Student: How does a binder grip a site where greasy tryptophan and leucine side chains sit beside charged and polar groups? It has to cover the first kind without leaving the second buried and unpaired. The target is a bacterial BON domain-containing protein, and the binder is a nanobody.

Target sequence: MSVYEIRVKGHLDPRWSAWFGGLAVTNEANGETFLTGEVVDQAALFGLLSKVYDLQLTLLSVRSVETDSPTERGSKGQTEGVSSHG

Starting nanobody: EVQLVESGGGLVQPGGSLRLSCAASGFNKRIYASSWVRQAPGKGLEWIGRIVAMVEKEYNPSLQSLVTISRDNSKNTLYLQMNSLRAEDTATYYCARFLRSDFYNMYWGQGTTVTVSS

Predicted starting complex, target first:
């Protein structure tokens, strides 16, 4: 099993955590929500995405998350910010 | 401002049936509920189903045989018919309007409580 981050548009009542298999519901100030936690296999992941659809949420992204991956996120931000020619 | 108001809850015997109603309060008739959700005591939220327009219905597969959602557009009222009720159907039932927009807004009523007990 792996840790996943599912990002949707809008805020959710945290009581939806159980509907999403116990994934943590984190409402962001920018009006988005992250659903994060362990997902046992790919079939469970597709079941979670079906539940996103059932609530008519707008899916923004799905990714697996390493347990200590701040380095990866920092590297992406740095690379994207550099351009030598417009 | 639109509020949704659920009604029709109460105590019912196992095996019984109950119809819940959901109406928009105030004079803004363009806002309407499309969905039903419930929360059993000590549990999280569970989606029951929705109606799209007057004809398309989508249900939680685990509840599909027990529930029917309908709508009376002339009264701007959403209904949830529940049959063959069991103790595990004890919950607070909410109607909701789910919006898909840049700022997601989910409107619910205060809920109506159904208790299934012998």
């Amino acid at each position: 099993m792996s840790v996943y981050e599912i990002r949707v548009k809008g805020h959710l009542d945290p009581r939806w955590s159980a509907w999403f298999g116990g994934l943590a519901v984190t409402n962001e100030a920018n009006g988005e929500t992250f659903l994060t936690g362990e997902v046992v296999d790919q079939a469970a992941l597709f079941g979670l995405l079906s539940k996103v659809y059932d609530l008519q949420l707008t899916l923004l992204s799905v990714r697996s998350v390493e347990t200590d991956s701040p380095t990866e996120r920092g590297s992406k931000g740095q690379t994207e910010g550099v351009s030598s020619h417009g | 401002e639109v509020q949704l108001v659920e009604s029709g809850g109460g105590l019912v015997q196992p095996g019984g049936s109950l119809r819940l109603s959901c109406a928009a309060s105030g004079f803004n008739k363009r806002i309407y509920a499309s969905s039903w959700v419930r929360q059993a005591p000590g549990k999280g939220l569970e989606w029951i189903g929705r109606i799209v327009a007057m004809v398309e219905k989508e249900y939680n597969p685990s509840l599909q045989s027990l529930v029917t959602i309908s709508r009376d557009n002339s009264k701007n009222t959403l209904y949830l018919q529940m049959n063959s009720l069991r103790a595990e159907d004890t919950a607070t039932y909410y109607c909701a309007r789910f919006l898909r927009s840049d700022f997601y807004n989910m409107y619910w009523g205060q809920g109506t409580t159904v208790t299934v007990s012998s």

Tutor: All structures and binding outcomes here are predictions from computer-built interfaces, not measurements. Numbering runs sequentially along each chain, not by an antibody scheme, and residues are the binder's unless I assign them to the target.

At the start, framework residues Val37, Leu45, Trp47 and Trp108 join Met106 of the CDR3 loop around target Trp16. Gln39 hydrogen-bonds to target Arg15, and Arg50 of CDR2 to the backbone of target Asp54. Each mutant is built on, and compared with, the best design so far, the current lead.

Student: Does the Ser101→Gly, Phe103→Thr mutant bind more tightly than the starting design?

Tutor: No, it is predicted to bind less tightly. In CDR3, Ser101 only grazes target Lys9, and Phe103 has no stable partner. The mutant has no reliable bound structure, so the contacts leave the loss unexplained.

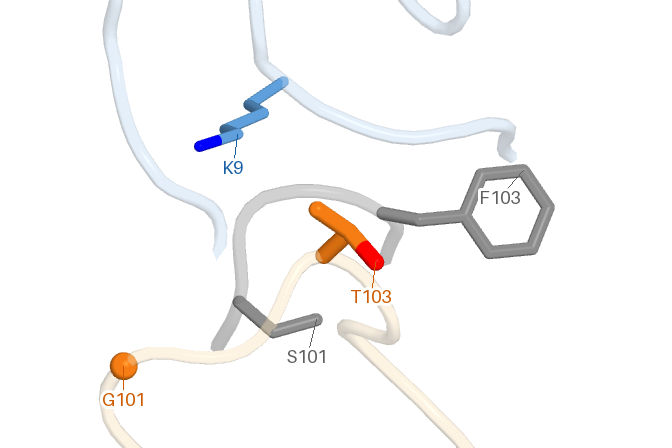
Phe103→Thr and Ser101→Gly with target Lys9; old side chains are gray, new ones orange and target residues blue. The close-ups each come from a single predicted structure, whose polar contacts are dashed; only those that persist from model to model count as bonds in the text.

Student: How do Glu58→Tyr and Arg100→Phe affect the binder?

Tutor: The mutant probably underperforms the current lead. Glu58 in CDR2 brushes target Tyr53, and Arg100 in CDR3 brushes target Gln56 and Thr58. Two charges give way to aromatic rings, but where those rings sit is uncertain.

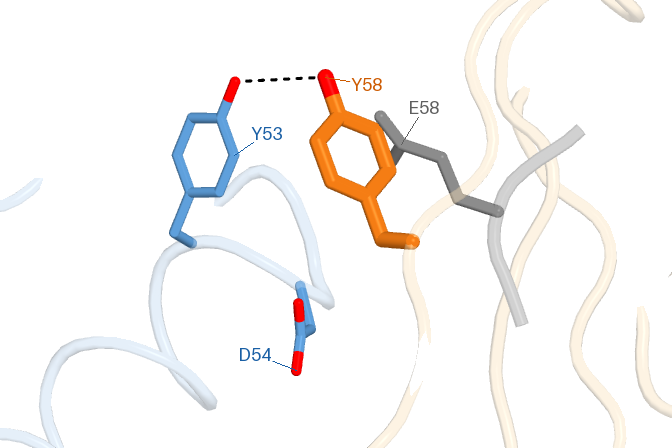
Glu58→Tyr with target Tyr53 and Asp54.

Student: Do Arg50→Gly and Ser101→Arg enhance binding?

Tutor: No, they reduce predicted binding. Arg50 lies against target Gln56 while bonding to the backbone of target Asp54. Glycine has no side chain for either job, a plausible cause, though the mutant's placement is unclear and Arg101 may contribute.

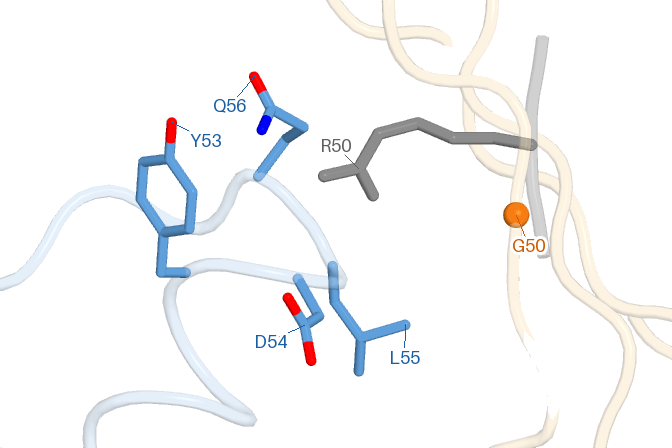
Arg50→Gly with target Tyr53, Asp54, Leu55 and Gln56.

Student: Would Val52→Asp, Phe98→Leu and Tyr104→Asp make the binder better?

Tutor: Probably, yes, and all three carry forward. Position 52 in CDR2 has no lasting contact either way. In CDR3, the smaller Leu98 keeps phenylalanine's hydrophobic contact with target Leu55, while position 104 trades packing against target Gly10 for a light touch on target His11. Added negative charge may suit the nearby target Lys9, but no single mutation can be credited.

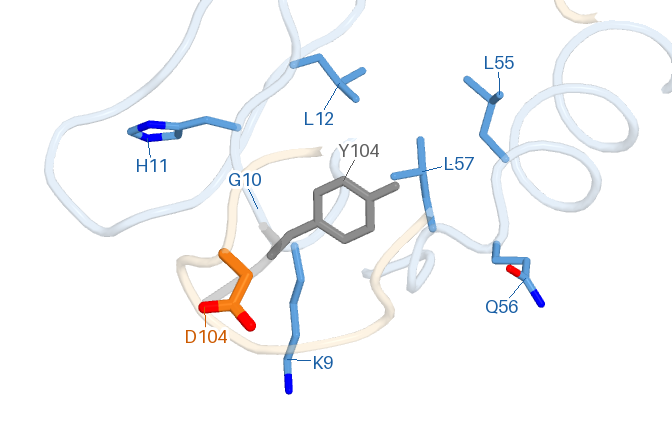
Tyr104→Asp with target Lys9, Gly10, His11 and nearby residues.

Student: Is a mutant with Ala33→Tyr, Arg100→Lys and Met106→Leu expected to keep, gain or lose binding?

Tutor: It is expected to lose a great deal. In the current lead, Ala33 in CDR1 has no stable partner, Arg100 rests on target Gln56, and Met106 on target Trp16. Branched leucine may fit that ring less well than flexible methionine, but there is no dependable mutant complex to check.

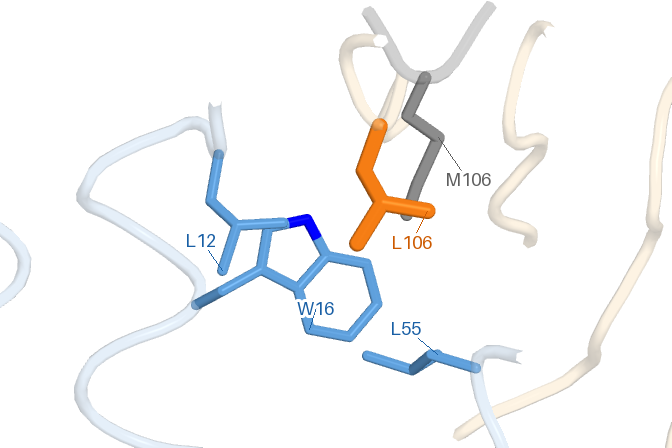
Met106→Leu with target Leu12, Trp16 and Leu55.

Student: Take Lys29→Phe with Asp102→Pro: better binder, worse binder, or equivalent?

Tutor: A far worse binder, by prediction. Lys29 in CDR1 makes no regular contact, but Asp102 in CDR3 forms a salt bridge with target Lys9 in this lead. Proline removes the charge and restricts the backbone. Either could matter here, though the mutant's binding arrangement is unresolved.

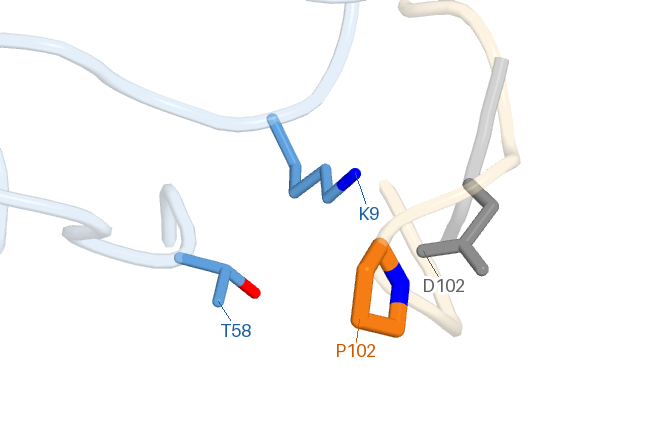
Asp102→Pro with target Lys9 and Thr58.

Student: Does the Lys57→Thr, Asp102→Tyr, Met106→Leu mutant bind more tightly than the current lead?

Tutor: No, it is computed to bind much less tightly. Lys57 in CDR2 has no consistent partner, but the other mutations remove the charge paired with target Lys9 and reshape the side chain on target Trp16. With no trustworthy mutant structure, their shares of the loss are unknown.

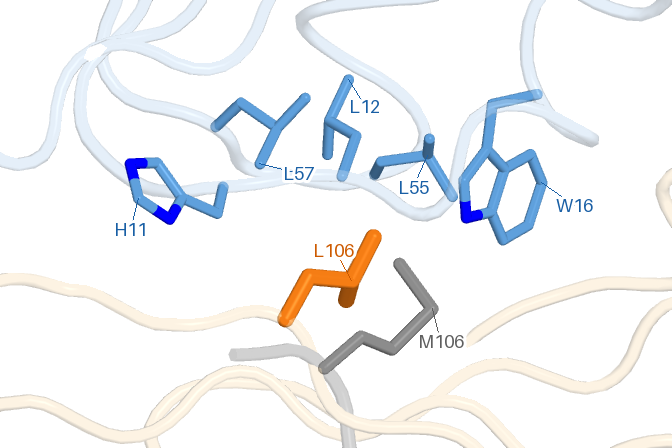
Met106→Leu with target His11, Trp16, Leu55 and their neighbours.

Student: How does the combination of Arg50→Tyr, Phe103→Tyr and Met106→Trp compare?

Tutor: It probably underperforms the current lead by a wide margin. All three original residues touch the target: Arg50 at its Asp54 and Gln56, Phe103 now at its Asn30 and Gly31, and Met106 at its Trp16. The new side chains may be hard to accommodate together, and no convincing complex emerges.

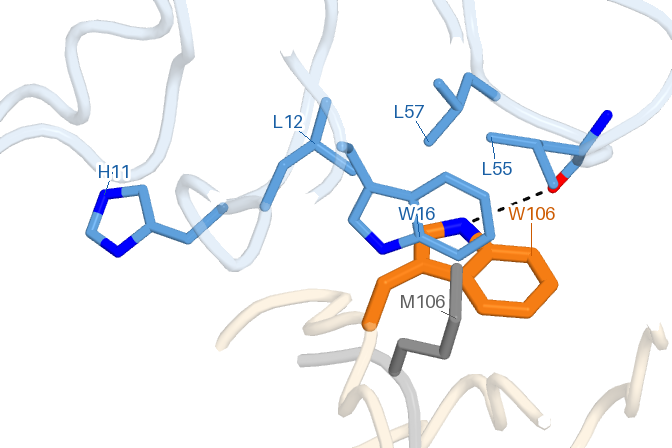
Met106→Trp with target Leu12, Trp16, Leu55 and their neighbours.

Student: Do Arg50→Tyr and Arg100→His enhance binding?

Tutor: No, they sharply reduce modelled binding. Both arginines lean on target Gln56, and Arg50 also bonds to the backbone of target Asp54. Stiffer rings may not reproduce those contacts, although their positions cannot be assigned reliably.

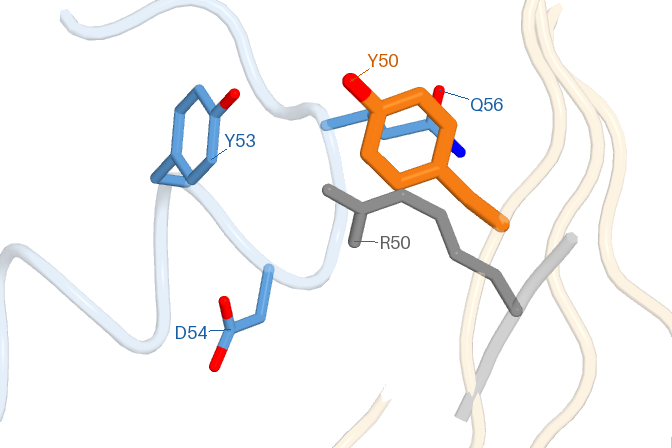
Arg50→Tyr with target Tyr53, Asp54 and Gln56.

Student: Would Glu58→Lys and Phe103→Thr make the binder better?

Tutor: Probably, yes, and this becomes the current lead. Glu58 has no stable partner, whereas Lys58 forms a salt bridge with target Asp54, so the charge reversal plausibly helps. Thr103 gives up the ring's packing on target Asn30 and Gly31, and only skims target Lys9, Gly10, His11 and Gly31.

Elsewhere, Asp52 gains a hydrogen bond to target Gln56, Arg100 gains one to target Thr58, and Asp104 settles against target Lys9. Leu98 loses its packing on target Leu55, as does Met106 on target Trp16, so more changes than one salt bridge.

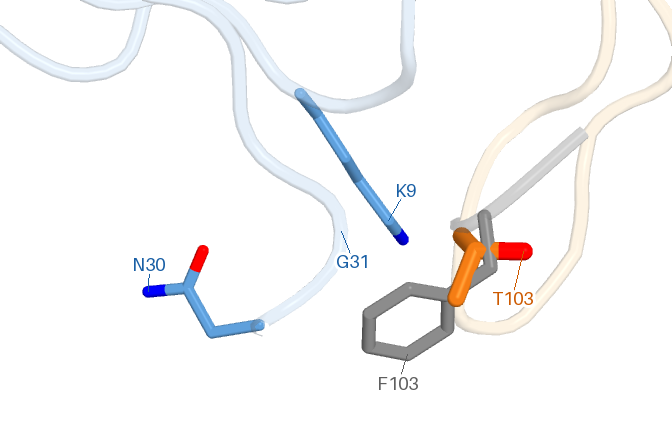
Phe103→Thr with target Lys9, Asn30 and Gly31.

Student: Should I expect Ser101→Gly with Asp102→Asn to keep, gain or lose binding?

Tutor: Expect it to lose binding. Ser101 now has a backbone hydrogen bond with target Lys9, which Gly101 lacks, while position 102 grazes that lysine either way. Asp104 also loses its salt bridge to it. Ala33 gains contact with target Gln56, but Asp52's bond there disappears. Glycine may loosen the loop, though its effect is not isolated.

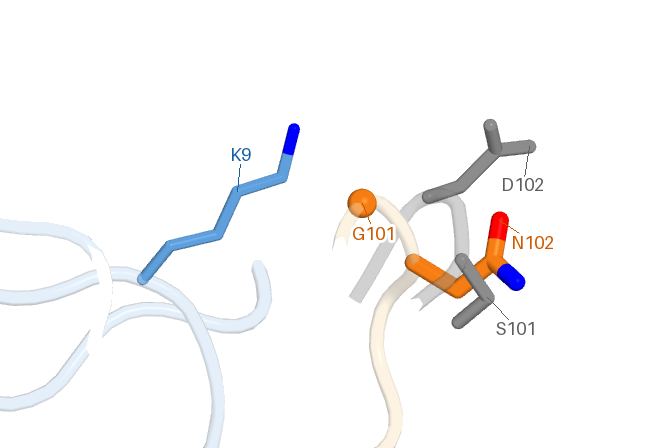
Ser101→Gly and Asp102→Asn with target Lys9.

Student: Arg50→Thr with Asp104→Phe: better, worse, or equivalent?

Tutor: Much worse, in the prediction. Thr50 keeps arginine's contacts with target Asp54 and Gln56. Phe104 still lies against target Lys9, but cannot form aspartate's salt bridge to it or hydrogen bond to target Thr58. Asp52 and Arg100 also lose hydrogen bonds, while Ala33 gains packing on target Gln56. The thinner polar network is a likely cause.

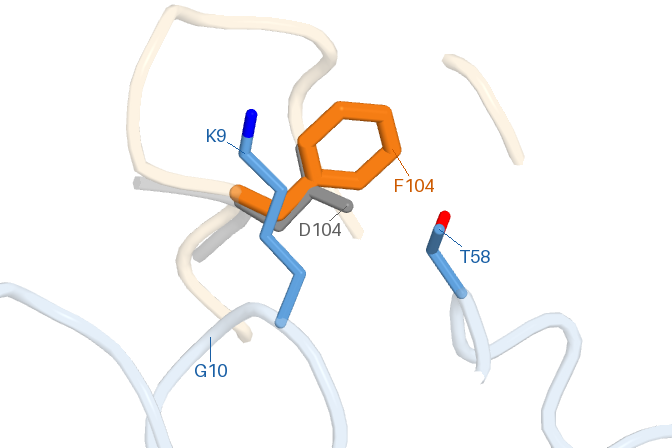
Asp104→Phe with target Lys9, Gly10 and Thr58.

Student: Does the Ser34→Met, Asp102→Tyr mutant bind more tightly than the current lead?

Tutor: Yes, it is predicted to bind more tightly, and both mutations are kept. Ser34 in CDR1 just reaches target Gln56, and Asp102 just reaches target Lys9; neither replacement has a stable contact. The benefit may be indirect: Asn105 gains a hydrogen bond to the backbone of target His11, and Met106 meets target Leu55, although Asp52 and Arg100 lose bonds to target Gln56. Asp102 has no salt bridge left to lose, which may be why tyrosine is tolerated now, but its companion mutations differ too.

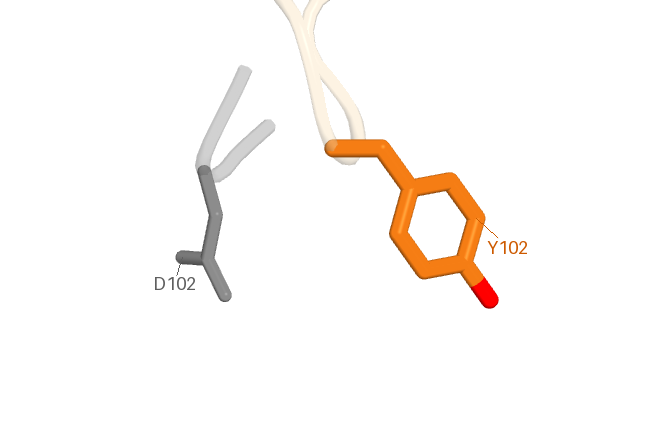
Asp102→Tyr, with the old binder overlaid on the new pose and no target residue near enough to draw.

Student: What is the effect of Arg50→Ser, Thr103→Leu and Met106→Ile?

Tutor: The mutant probably falls far short of the current lead. Short Ser50 loses the hydrogen bond and scarcely reaches target Asp54 and Gln56. Met106 covers target Trp16 and Leu55, whereas Ile106 only brushes target His11. Leu103 loses a faint contact with that histidine, and Asn105 its bond there. Polar and hydrophobic contacts weaken together.

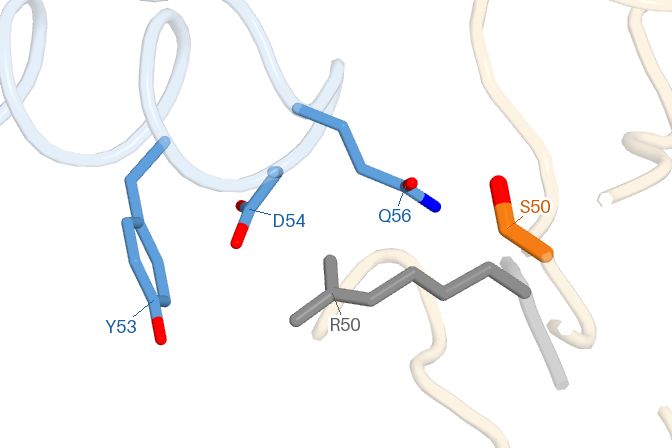
Arg50→Ser with target Tyr53, Asp54 and Gln56.

Student: Do Arg50→Thr and Met106→Trp enhance binding?

Tutor: No, they reduce predicted binding. Trp106 retains methionine's contacts with target Trp16 and Leu55, but this time Thr50 loses the hydrogen bond and merely grazes target Asp54 and Gln56. That suggests threonine spans the gap less reliably than arginine, without clearing the bulkier tryptophan.

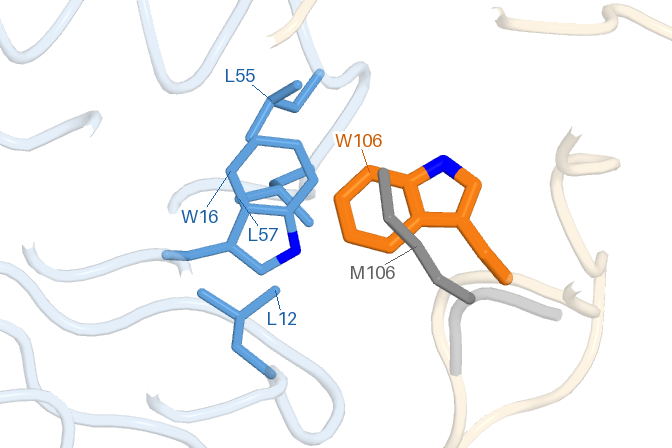
Met106→Trp with target Leu12, Trp16, Leu55 and Leu57.

Student: Would Ala33→Tyr, Arg100→Ser and Asn105→Leu make the binder better?

Tutor: Probably not; it looks worse. Positions 33 and 100 keep their marginal contacts around target Gln56. Leucine lacks asparagine's amide, and position 105's bond to the backbone of target His11 disappears, which may explain the decline. Leu98 also replaces Met106 against target Leu55.

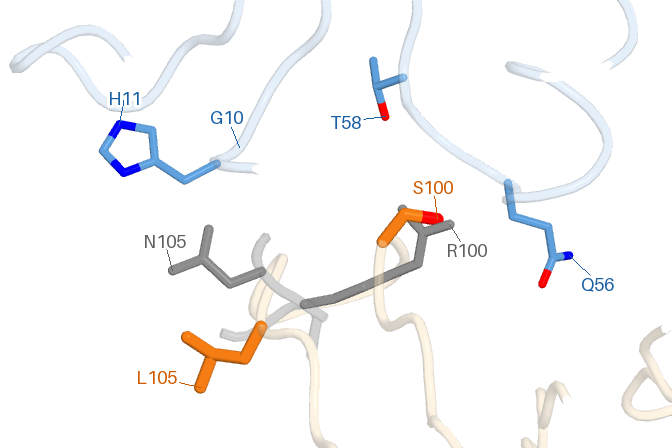
Asn105→Leu and Arg100→Ser with target Gly10, His11, Gln56 and Thr58.

Student: Is the Leu98→Met, Arg100→Asn mutant expected to keep, gain or lose binding?

Tutor: It is expected to keep about the same binding, so the current lead stays. Both original residues only skim the target around its Gln56. Met98 rests on target Leu55, Asn100 hydrogen-bonds to target Lys9, and Tyr102 meets that lysine too. The added contacts bring no clear predicted gain.

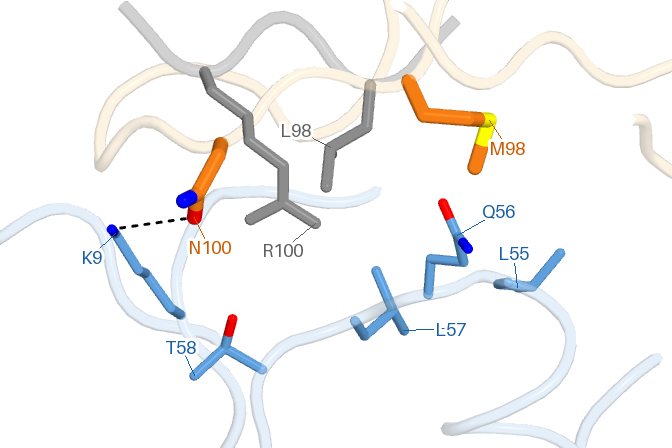
Leu98→Met and Arg100→Asn with target Lys9, Leu55, Gln56, Leu57 and Thr58.

Student: Which design is best overall?

Tutor: The one carrying Ser34→Met, Val52→Asp, Glu58→Lys, Phe98→Leu, Asp102→Tyr, Phe103→Thr and Tyr104→Asp. It is predicted to be far better than the start, with moderate confidence in its interface.

Final sequence: EVQLVESGGGLVQPGGSLRLSCAASGFNKRIYAMSWVRQAPGKGLEWIGRIDAMVEKKYNPSLQSLVTISRDNSKNTLYLQMNSLRAEDTATYYCARLLRSYTDNMYWGQGTTVTVSS

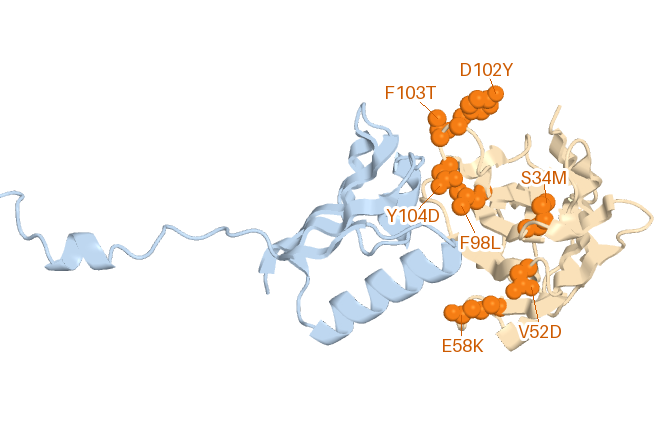
The whole final complex, with the target pale blue, the binder pale orange and side chains that differ from the start as orange spheres.

Student: What does this target want from a binder?

Tutor: The predictions favor a hydrophobic centre with polar partners around it. Val37, Leu45, Trp47, Met106 and Trp108 cover target Trp16; Glu46, Trp47 and Asn60 meet target Trp19; and Gln39 and the Leu45 backbone hydrogen-bond to target Arg15. Of these, only Met106 is varied, and flexible methionine is favored.

Around that centre, they favor long, positive Arg50 and Lys58 for the backbone and charge of target Asp54, an amide at 105 for the backbone of target His11, and an acid at 104 near target Lys9. They disfavor mutants that shorten Arg50 or make it aromatic, put branched or bulky residues at 106, place glycine at 101 or proline at 102, or make 104 or 105 hydrophobic. Every mutant combines mutations, so each preference remains an inference.